Q: The target is an acetamidase from Myxococcota, possibly a single domain of it: MFQATLRQHYALEEVDLLVLEETYVGDVGPGDELTVALPDGTEAAFTVHDLAWGSAMNAHNPPLTLIVKGLKGAHPVAGAIVATPL

The starting nanobody, numbered sequentially along its chain, is: QVQLQESGGGSVQPGGSLTLSCAASGYTDRIILVGWFRQAPGKENEGVAAIDAEDGRTTYADSVKGRFTISRDNAKDTVYLRMNSLKPEDTAIYYCASLGIDLSSESVKTYWGQGTQVTVSS

Here is the predicted structure of the unmutated complex.
């Protein structure tokens, strides 16, 4: 199970970049499916494409940063919960 | 093409101090994070410290908190790692890294420096 708080979101043409707060718990890797809470109270599902700066560098290291696909114009904001779907 | 150049490595006795510098040139990217990583012999690469290029927020590995300080010179695109109270276990090759978004392709890229050796030995 993975859970994190979103620090910053960057929308790019082919992918989105999610920079996560260092308080995250659990593990995440390429191919994992996650959700992120949106301001309107819904959730957007997405797939982790790769780790730009990743948990393989130690859980106490600089910010975990995900390259993701599937957000399709959703605009999560700082503080949103990113997690393994229930 | 972004290039990162580290300097400031060397040998020091335990308890000593060193300051590493990472100068960036050739910017074509929106820089998101700049950080320091290290690789000791027989160990995997590990993150040491990072600074957010947009808001200046810093992050540290637990093993260096209170001893190391990352900072950025906004006027010169240079990032520093001030290392105090050095221990033998800090011996490693230290690499500067930059995470950015290529402005032309909007692809995410990480750039790595060539590394600088830090040796702490009695």
């Amino acid at each position: 199970m993975f859970q994190a708080t979103l620090r910053q979101h960057y929308a790019l043409e082919e992918v989105d970049l999610l920079v996560l707060e260092e308080t995250y718990v659990g593990d995440v890797g390429p191919g994992d499916e996650l959700t992120v809470a949106l301001p309107d109270g819904t959730e957007a599902a997405f797939t982790v494409h790769d780790l730009a700066w990743g948990s393989a560098m130690n859980a106490h290291n600089p910010p975990l940063t995900l390259i993701v696909k599937g957000l399709k114009g959703a605009h999560p904001v700082a503080g949103a919960i990113v997690a393994t779907p229930l | 093409q972004v290039q990162l150049q580290e300097s400031g490595g060397g040998s020091v006795q335990p308890g000593g101090s060193l300051t590493l510098s990472c100068a960036a040139s050739g910017y074509t990217d929106r820089i998101i994070l700049v950080g320091w990583f290290r690789q000791a012999p027989g160990k995997e690469n590990e993150g040491v410290a990072a600074i957010d290029a947009e808001d200046g927020r810093t992050t540290y590995a637990d093993s260096v908190k209170g001893r190391f300080t990352i900072s950025r010179d906004n006027a010169k695109d240079t990032v520093y790692l001030r290392m105090n109270s050095l221990k033998p276990e800090d011996t490693a090759i230290y690499y500067c890294a930059s995470l950015g978004i290529d402005l032309s392709s909007e692809s995410v890229k990480t750039y790595w420096g060539q590394g600088t050796q830090v040796t702490v030995s009695s």

All structures and binding effects here are computed, and none is measured.

What does T110Y do? In the binder's CDR3, T110 hydrogen-bonds to target W53.

A: Predicted binding is about the same, so the starting design remains the reference, the best design so far. The tyrosine lies against target A52 and W53 and hydrogen-bonds to the W53 backbone. Binder L99 loses target T65, however, so gains and losses may cancel.

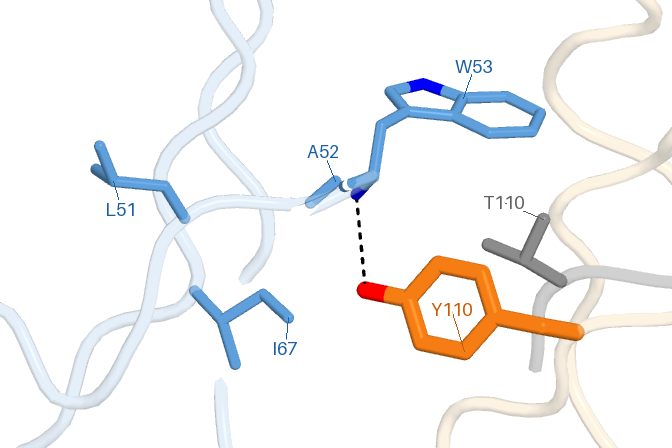
T110Y near target A52 and W53, with the old side chain gray, the new one orange and target residues blue. Throughout, dashed lines are the polar contacts of just the one model drawn; the text follows the consensus of the predictions, so the two can differ.

Q: What about V34W in CDR1, where the valine only grazes target W53?

A: The predicted effect is neutral, and V34 stays. Tryptophan makes no more contact with W53 than valine does, suggesting that bulk here adds little to the interface.

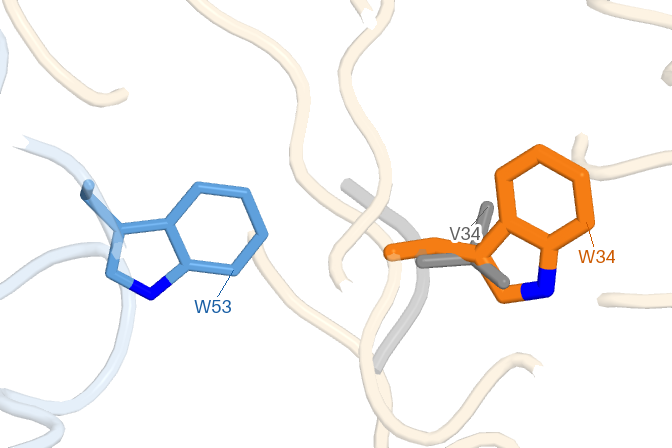
V34W beside target W53.

Q: T59 in CDR2 hydrogen-bonds to target E22 and rests against E22 and P63. How does T59A fare?

A: Expected affinity hardly moves, and the mutation is not kept. Alanine gives up the hydrogen bond and scarcely reaches target E22. Either the threonine's contacts matter little, or new ones elsewhere, with target A56 and N61, compensate.

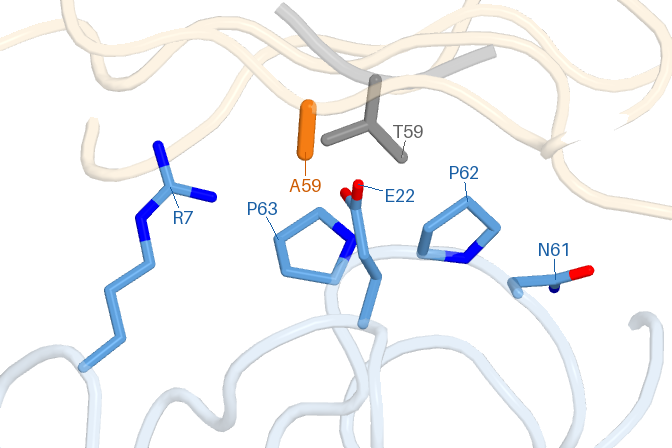
T59A with target E22, N61, P62 and P63.

Q: What happens with I101F+T110V? In CDR3, I101 contacts target L12, and T110 has its hydrogen bond to target W53.

A: This mutant is a comparable predicted binder, leaving the reference unchanged. Phenylalanine still meets target L12, while valine trades the hydrogen bond for nonpolar contact with W53. The pair seems to exchange contacts for others of similar worth.

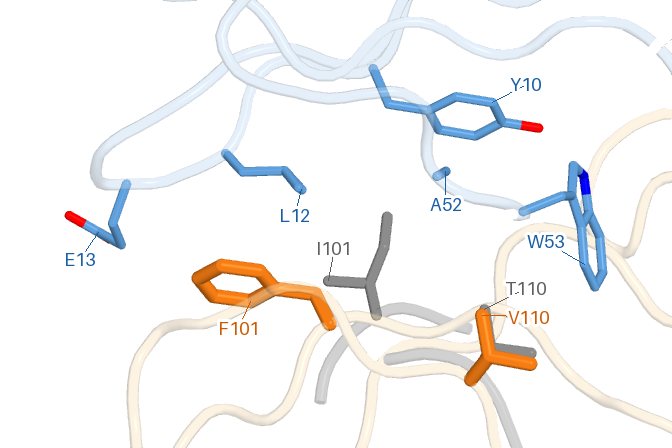
I101F+T110V with target Y10, L12, A52 and W53.

Q: E106 in CDR3 hydrogen-bonds to the backbone of target E13, but also sits near that residue's negative charge. What does E106G do?

A: It is expected neither to help nor to hurt, and is set aside. Glycine only brushes target L12. It removes the repulsion and the hydrogen bond together, which may balance out.

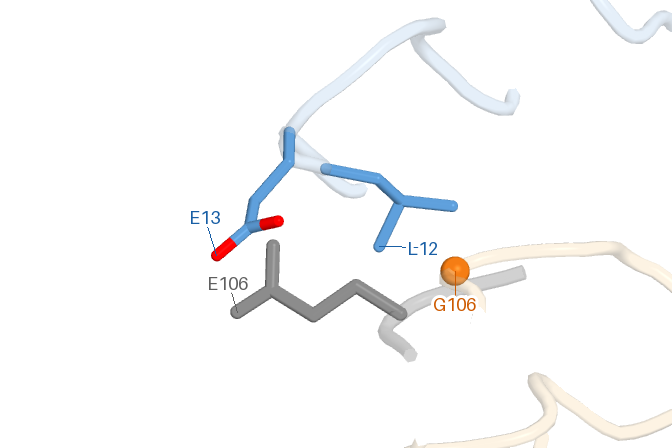
E106G near target L12 and E13.

Q: And E106Q, which turns the same glutamate beside target E13 into a neutral amide?

A: This is predicted to improve binding, and the mutant becomes the reference. Glutamine makes only faint contact with target L12 and E13. Relief of repulsion may contribute, but glycine removes the charge too, without benefit. Glutamine might better preserve the loop's shape, though the contacts do not establish that.

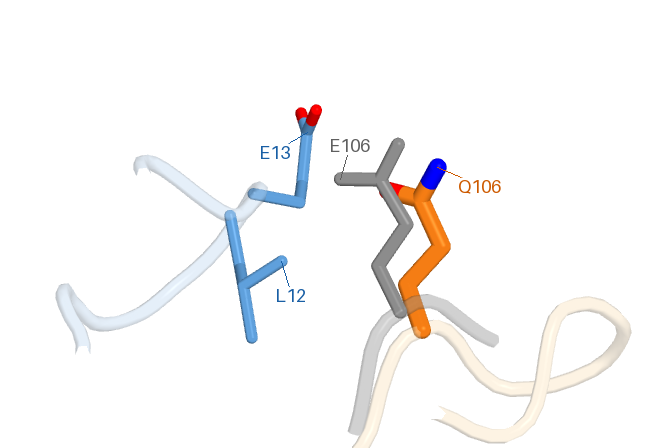
E106Q near target L12 and E13.

Q: D55 in CDR2 forms a salt bridge with target R7, and L99 in CDR3 sits against target A52, W53 and T65. What comes of D55L+L99K?

A: The predicted effect is strongly negative, and neither mutation is kept. The binder can no longer be placed reliably on the target. Losing the salt bridge and putting a charge into largely nonpolar surroundings are both plausible causes, which this mutant cannot separate.

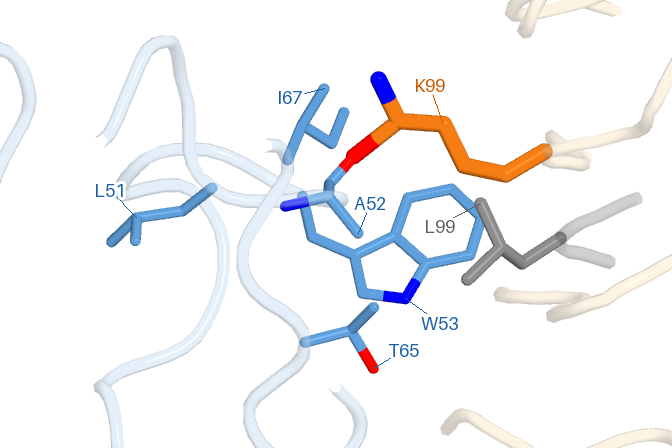
L99K with target A52, W53, T65 and I67.

Q: How about D52T+D55S? Both CDR2 aspartates pair with target R7, and D52 also lies against that arginine and hydrogen-bonds to target Q8.

A: The pair is expected to reduce affinity, so the aspartates stay. The binding position is too uncertain to describe new contacts. A likely reason is that neutral hydroxyl groups cannot replace the negative charge around target R7.

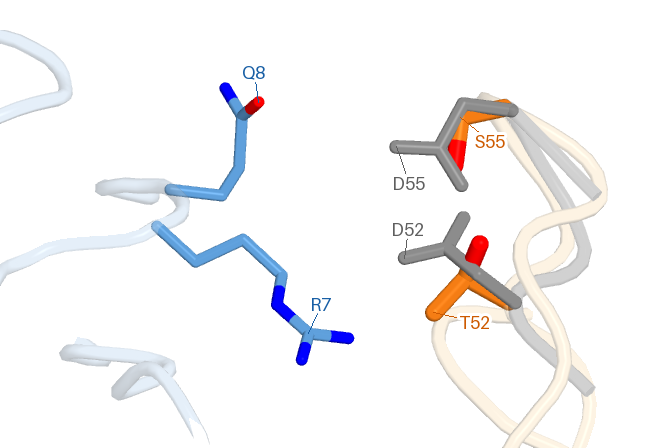
D52T+D55S beside target R7 and Q8.

Q: What does L99F+V108L do in CDR3? L99 contacts target A52, W53 and T65, and V108 contacts target L17 and I67.

A: Predicted binding stays level, and the reference stands. Phenylalanine meets target L17, A52, W53 and I67, while leucine reaches target L12, V15, L17 and I67. The binder also shifts on the target, so accommodating both larger side chains may offset the added contact.

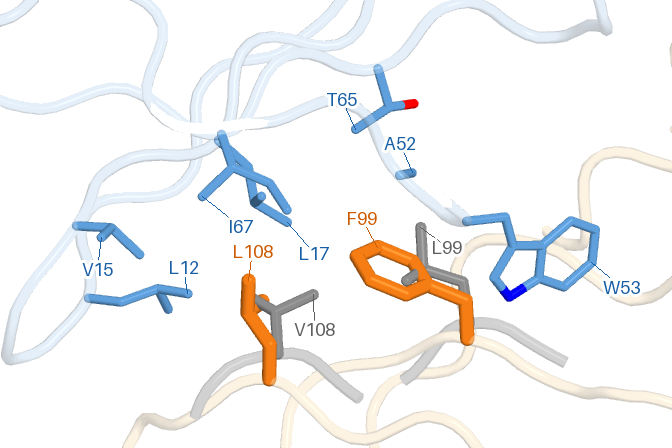
L99F+V108L among target L12, V15, L17, W53 and I67.

Q: R30 in CDR1 leans on target Y10, and D52 engages target R7 and Q8. What about R30H+D52S?

A: No real change in affinity is expected, and the pair is not adopted. Histidine barely reaches target Y10, and serine keeps only marginal contact with target R7. Binder D55 is still present, which may explain why losing the charge at 52 is tolerated here.

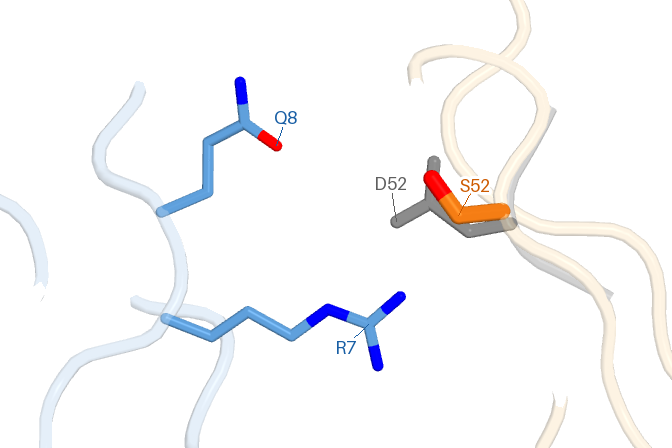
D52S beside target R7 and Q8.

Q: And L33F+T110K? L33 in CDR1 contacts target W53 and P63, while T110 in the current reference only skims target A52 and W53.

A: The mutant is a better predicted binder, and both mutations enter the reference. Phenylalanine settles against target V19 and P63. Lysine lies along target W53 and hydrogen-bonds to the backbone of A52, and binder E46 gains a hydrogen bond to target N58. A ring plausibly suits that nonpolar patch, and lysine offers a greasy stem with a polar tip, but neither can be credited alone.

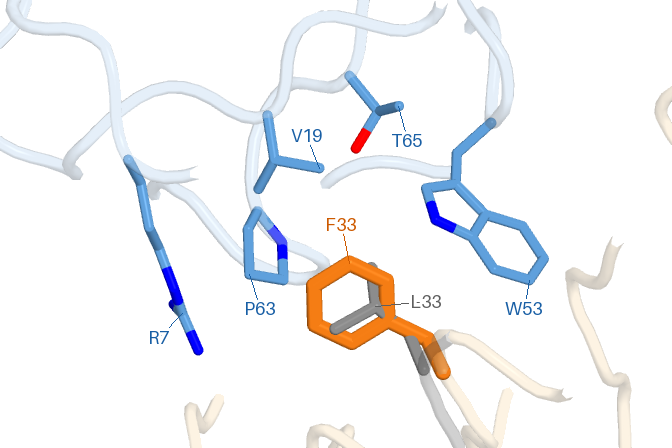
L33F with target V19, W53 and P63.

Q: R57 in CDR2 forms a salt bridge with target E21 and lies against target R7, despite their like charges. What does R57K do?

A: It is predicted to impair binding, so arginine stays. Lysine remains against target R7 and pairs with E22 as well as E21, so the contacts do not explain the loss. Perhaps arginine's flat, delocalized charged group sits more comfortably against another arginine.

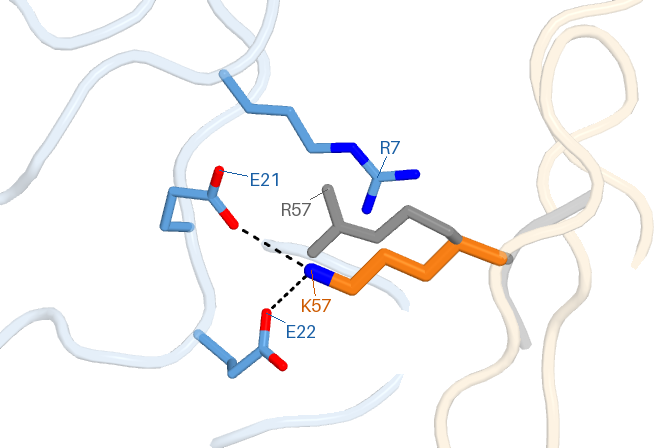
R57K with target R7, E21 and E22.

Q: How does T28G+V108P fare? T28 in CDR1 has no consistent target contact, and V108 now rests on target L17.

A: The pair is expected to enhance affinity and is carried into the reference. Proline contacts target V15, L17 and I67, while glycine makes no lasting contact. Proline may stiffen CDR3 against this nonpolar patch, although an indirect contribution from T28G cannot be excluded.

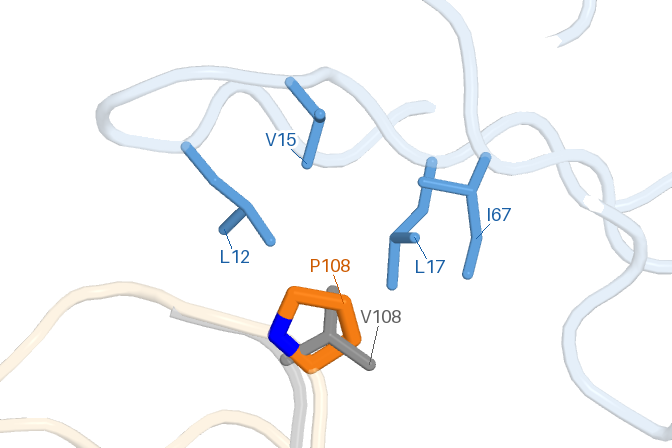
V108P among target L12, V15, L17 and I67.

Q: What about D52Y, replacing an aspartate that pairs with target R7?

A: This is a much poorer predicted binder, and D52 is retained. Tyrosine presses against target R7, V19 and P63 without the salt bridge, and binder F33 loses its contact with V19. Since serine is tolerated at 52 alongside R30H, crowding by the ring seems likelier than charge loss alone.

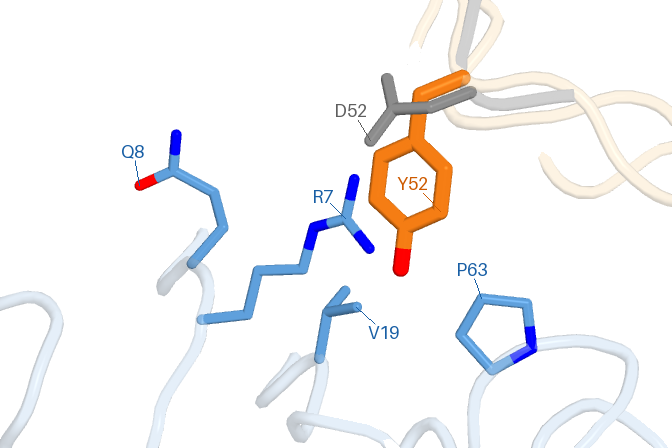
D52Y with target R7, Q8, V19 and P63.

Q: D55 also pairs with target R7, and S98 in CDR3 just grazes target W53. What happens with D55A+S98R?

A: It is expected to hurt badly, and the reference holds. Alanine has no stable contact with the target, and arginine still hardly touches W53. The lost salt bridge is a likely cause, but a bulky charge at 98 could also disturb CDR3, where neighboring L99 loses target T65.

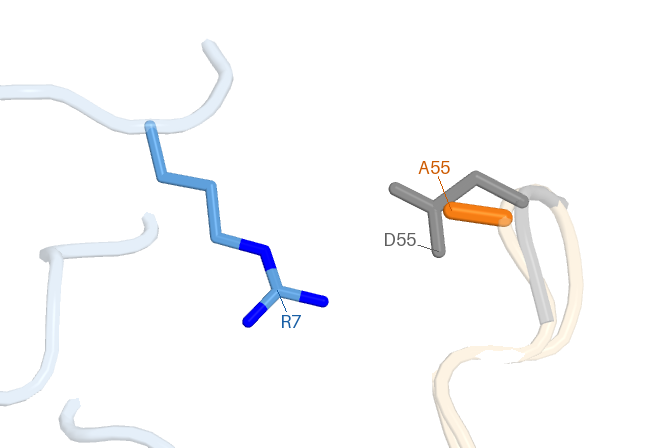
D55A beside target R7.

Q: What does L99F do by itself? The leucine currently contacts target A52, W53 and T65.

A: The predicted effect is positive, making this mutant the reference. The ring keeps target A52 and W53 and exchanges T65 for L17 and I67, probably covering this hydrophobic surface more fully. L99F+V108L shows no gain with the same ring contacts, so the benefit may depend on surrounding binder residues, such as the one at 108.

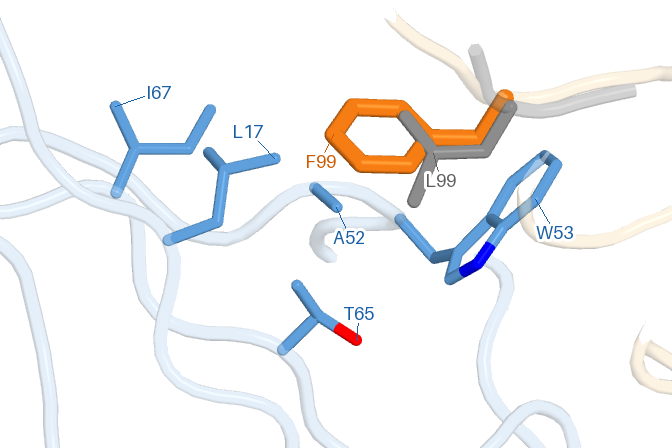
L99F with target L17, A52, W53, T65 and I67.

Q: And F99R, replacing that ring against target L17, A52, W53 and I67?

A: Binding is predicted to be severely impaired, so phenylalanine stays. No dependable bound arrangement emerges. This nonpolar patch probably cannot repay the cost of stripping water from a charged group, which also fits the result for D55L+L99K.

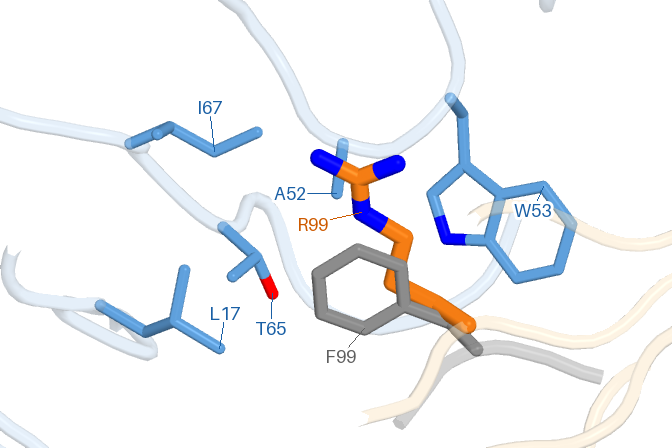
F99R with target L17, A52, W53, T65 and I67.

Q: F33 contacts target V19 and P63, while K110 lies along target W53 and bonds to the A52 backbone. How about F33A+K110R?

A: The pair is expected to reduce affinity sharply and is dropped. Alanine loses target V19 and P63 and only brushes W53. Arginine keeps lysine's partners, adding a salt bridge to target D50 and a hydrogen bond to the L51 backbone. Framework contacts with target A56 and N58 are lost too. The gap left by the ring is the likelier cause, though neither mutation is tested alone.

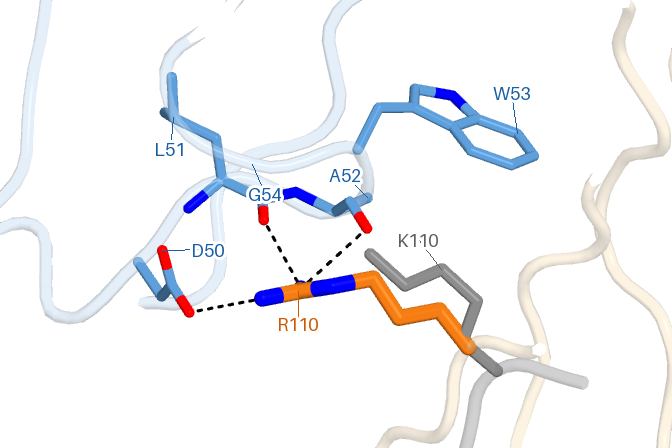
K110R with target D50, L51, A52 and W53.

Q: T59 now hydrogen-bonds to target N61 and rests against N61 and P63. What does T59S do?

A: Predicted binding is essentially unchanged, and threonine remains. Serine keeps the interactions with target N61 but loses P63. Together with T59A, this suggests that the position tolerates smaller side chains.

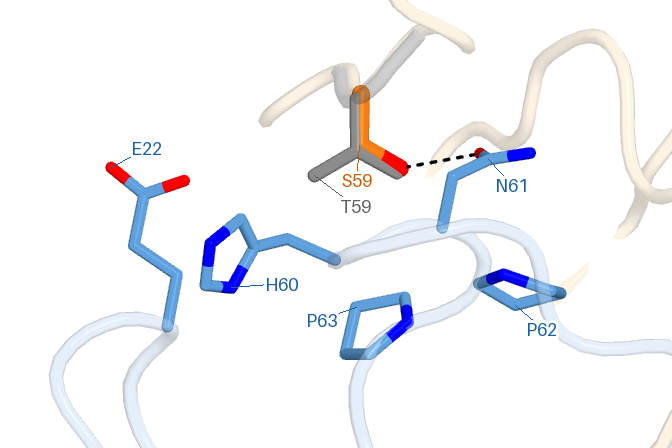
T59S with target N61, P62 and P63.

Q: Which design is best overall?

A: It is T28G+L33F+L99F+E106Q+V108P+T110K, a far better predicted binder than the start, with a confidently modelled interface: QVQLQESGGGSVQPGGSLTLSCAASGYGDRIIFVGWFRQAPGKENEGVAAIDAEDGRTTYADSVKGRFTISRDNAKDTVYLRMNSLKPEDTAIYYCASFGIDLSSQSPKKYWGQGTQVTVSS

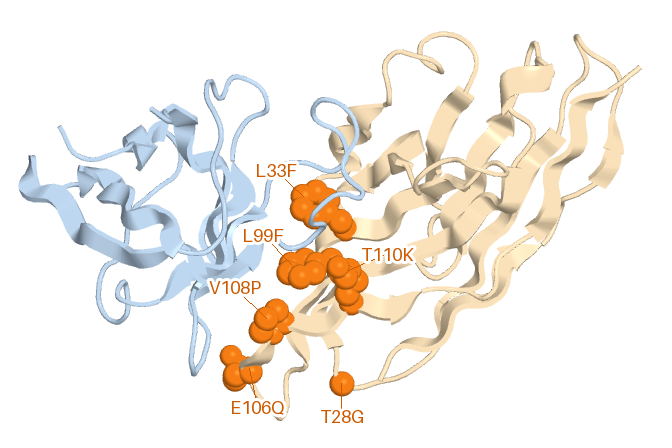
The whole final complex, with the target pale blue, the binder pale orange and side chains that differ from the start as orange spheres.

Q: What does this target want from a binder?

A: The predictions favor hydrophobic cover for the target's strands and adjoining loops. Binder F99 lies over target L17, A52, W53 and I67, binder P108 over target L12, V15 and I67, and binder F33 over target V19 and P63. A long side chain at 110, here lysine, runs along target W53 to reach the A52 backbone. Of these gains only F99's is isolated, since the others come from paired mutations.

Around that core, they favor neutral glutamine at 106 beside target E13, arginine at 57 between target R7 and E21, and negative charge in CDR2 facing R7. Binder D52 and D55 supply that charge, and every mutant lacking D55 fares worse, although each carries another mutation.

They disfavor positive charge at 99, a bulky ring at 52, lysine at 57 and probably a small residue at 33. Extra contacts alone do not ensure better predicted binding, so each side chain needs judging together with its neighbors.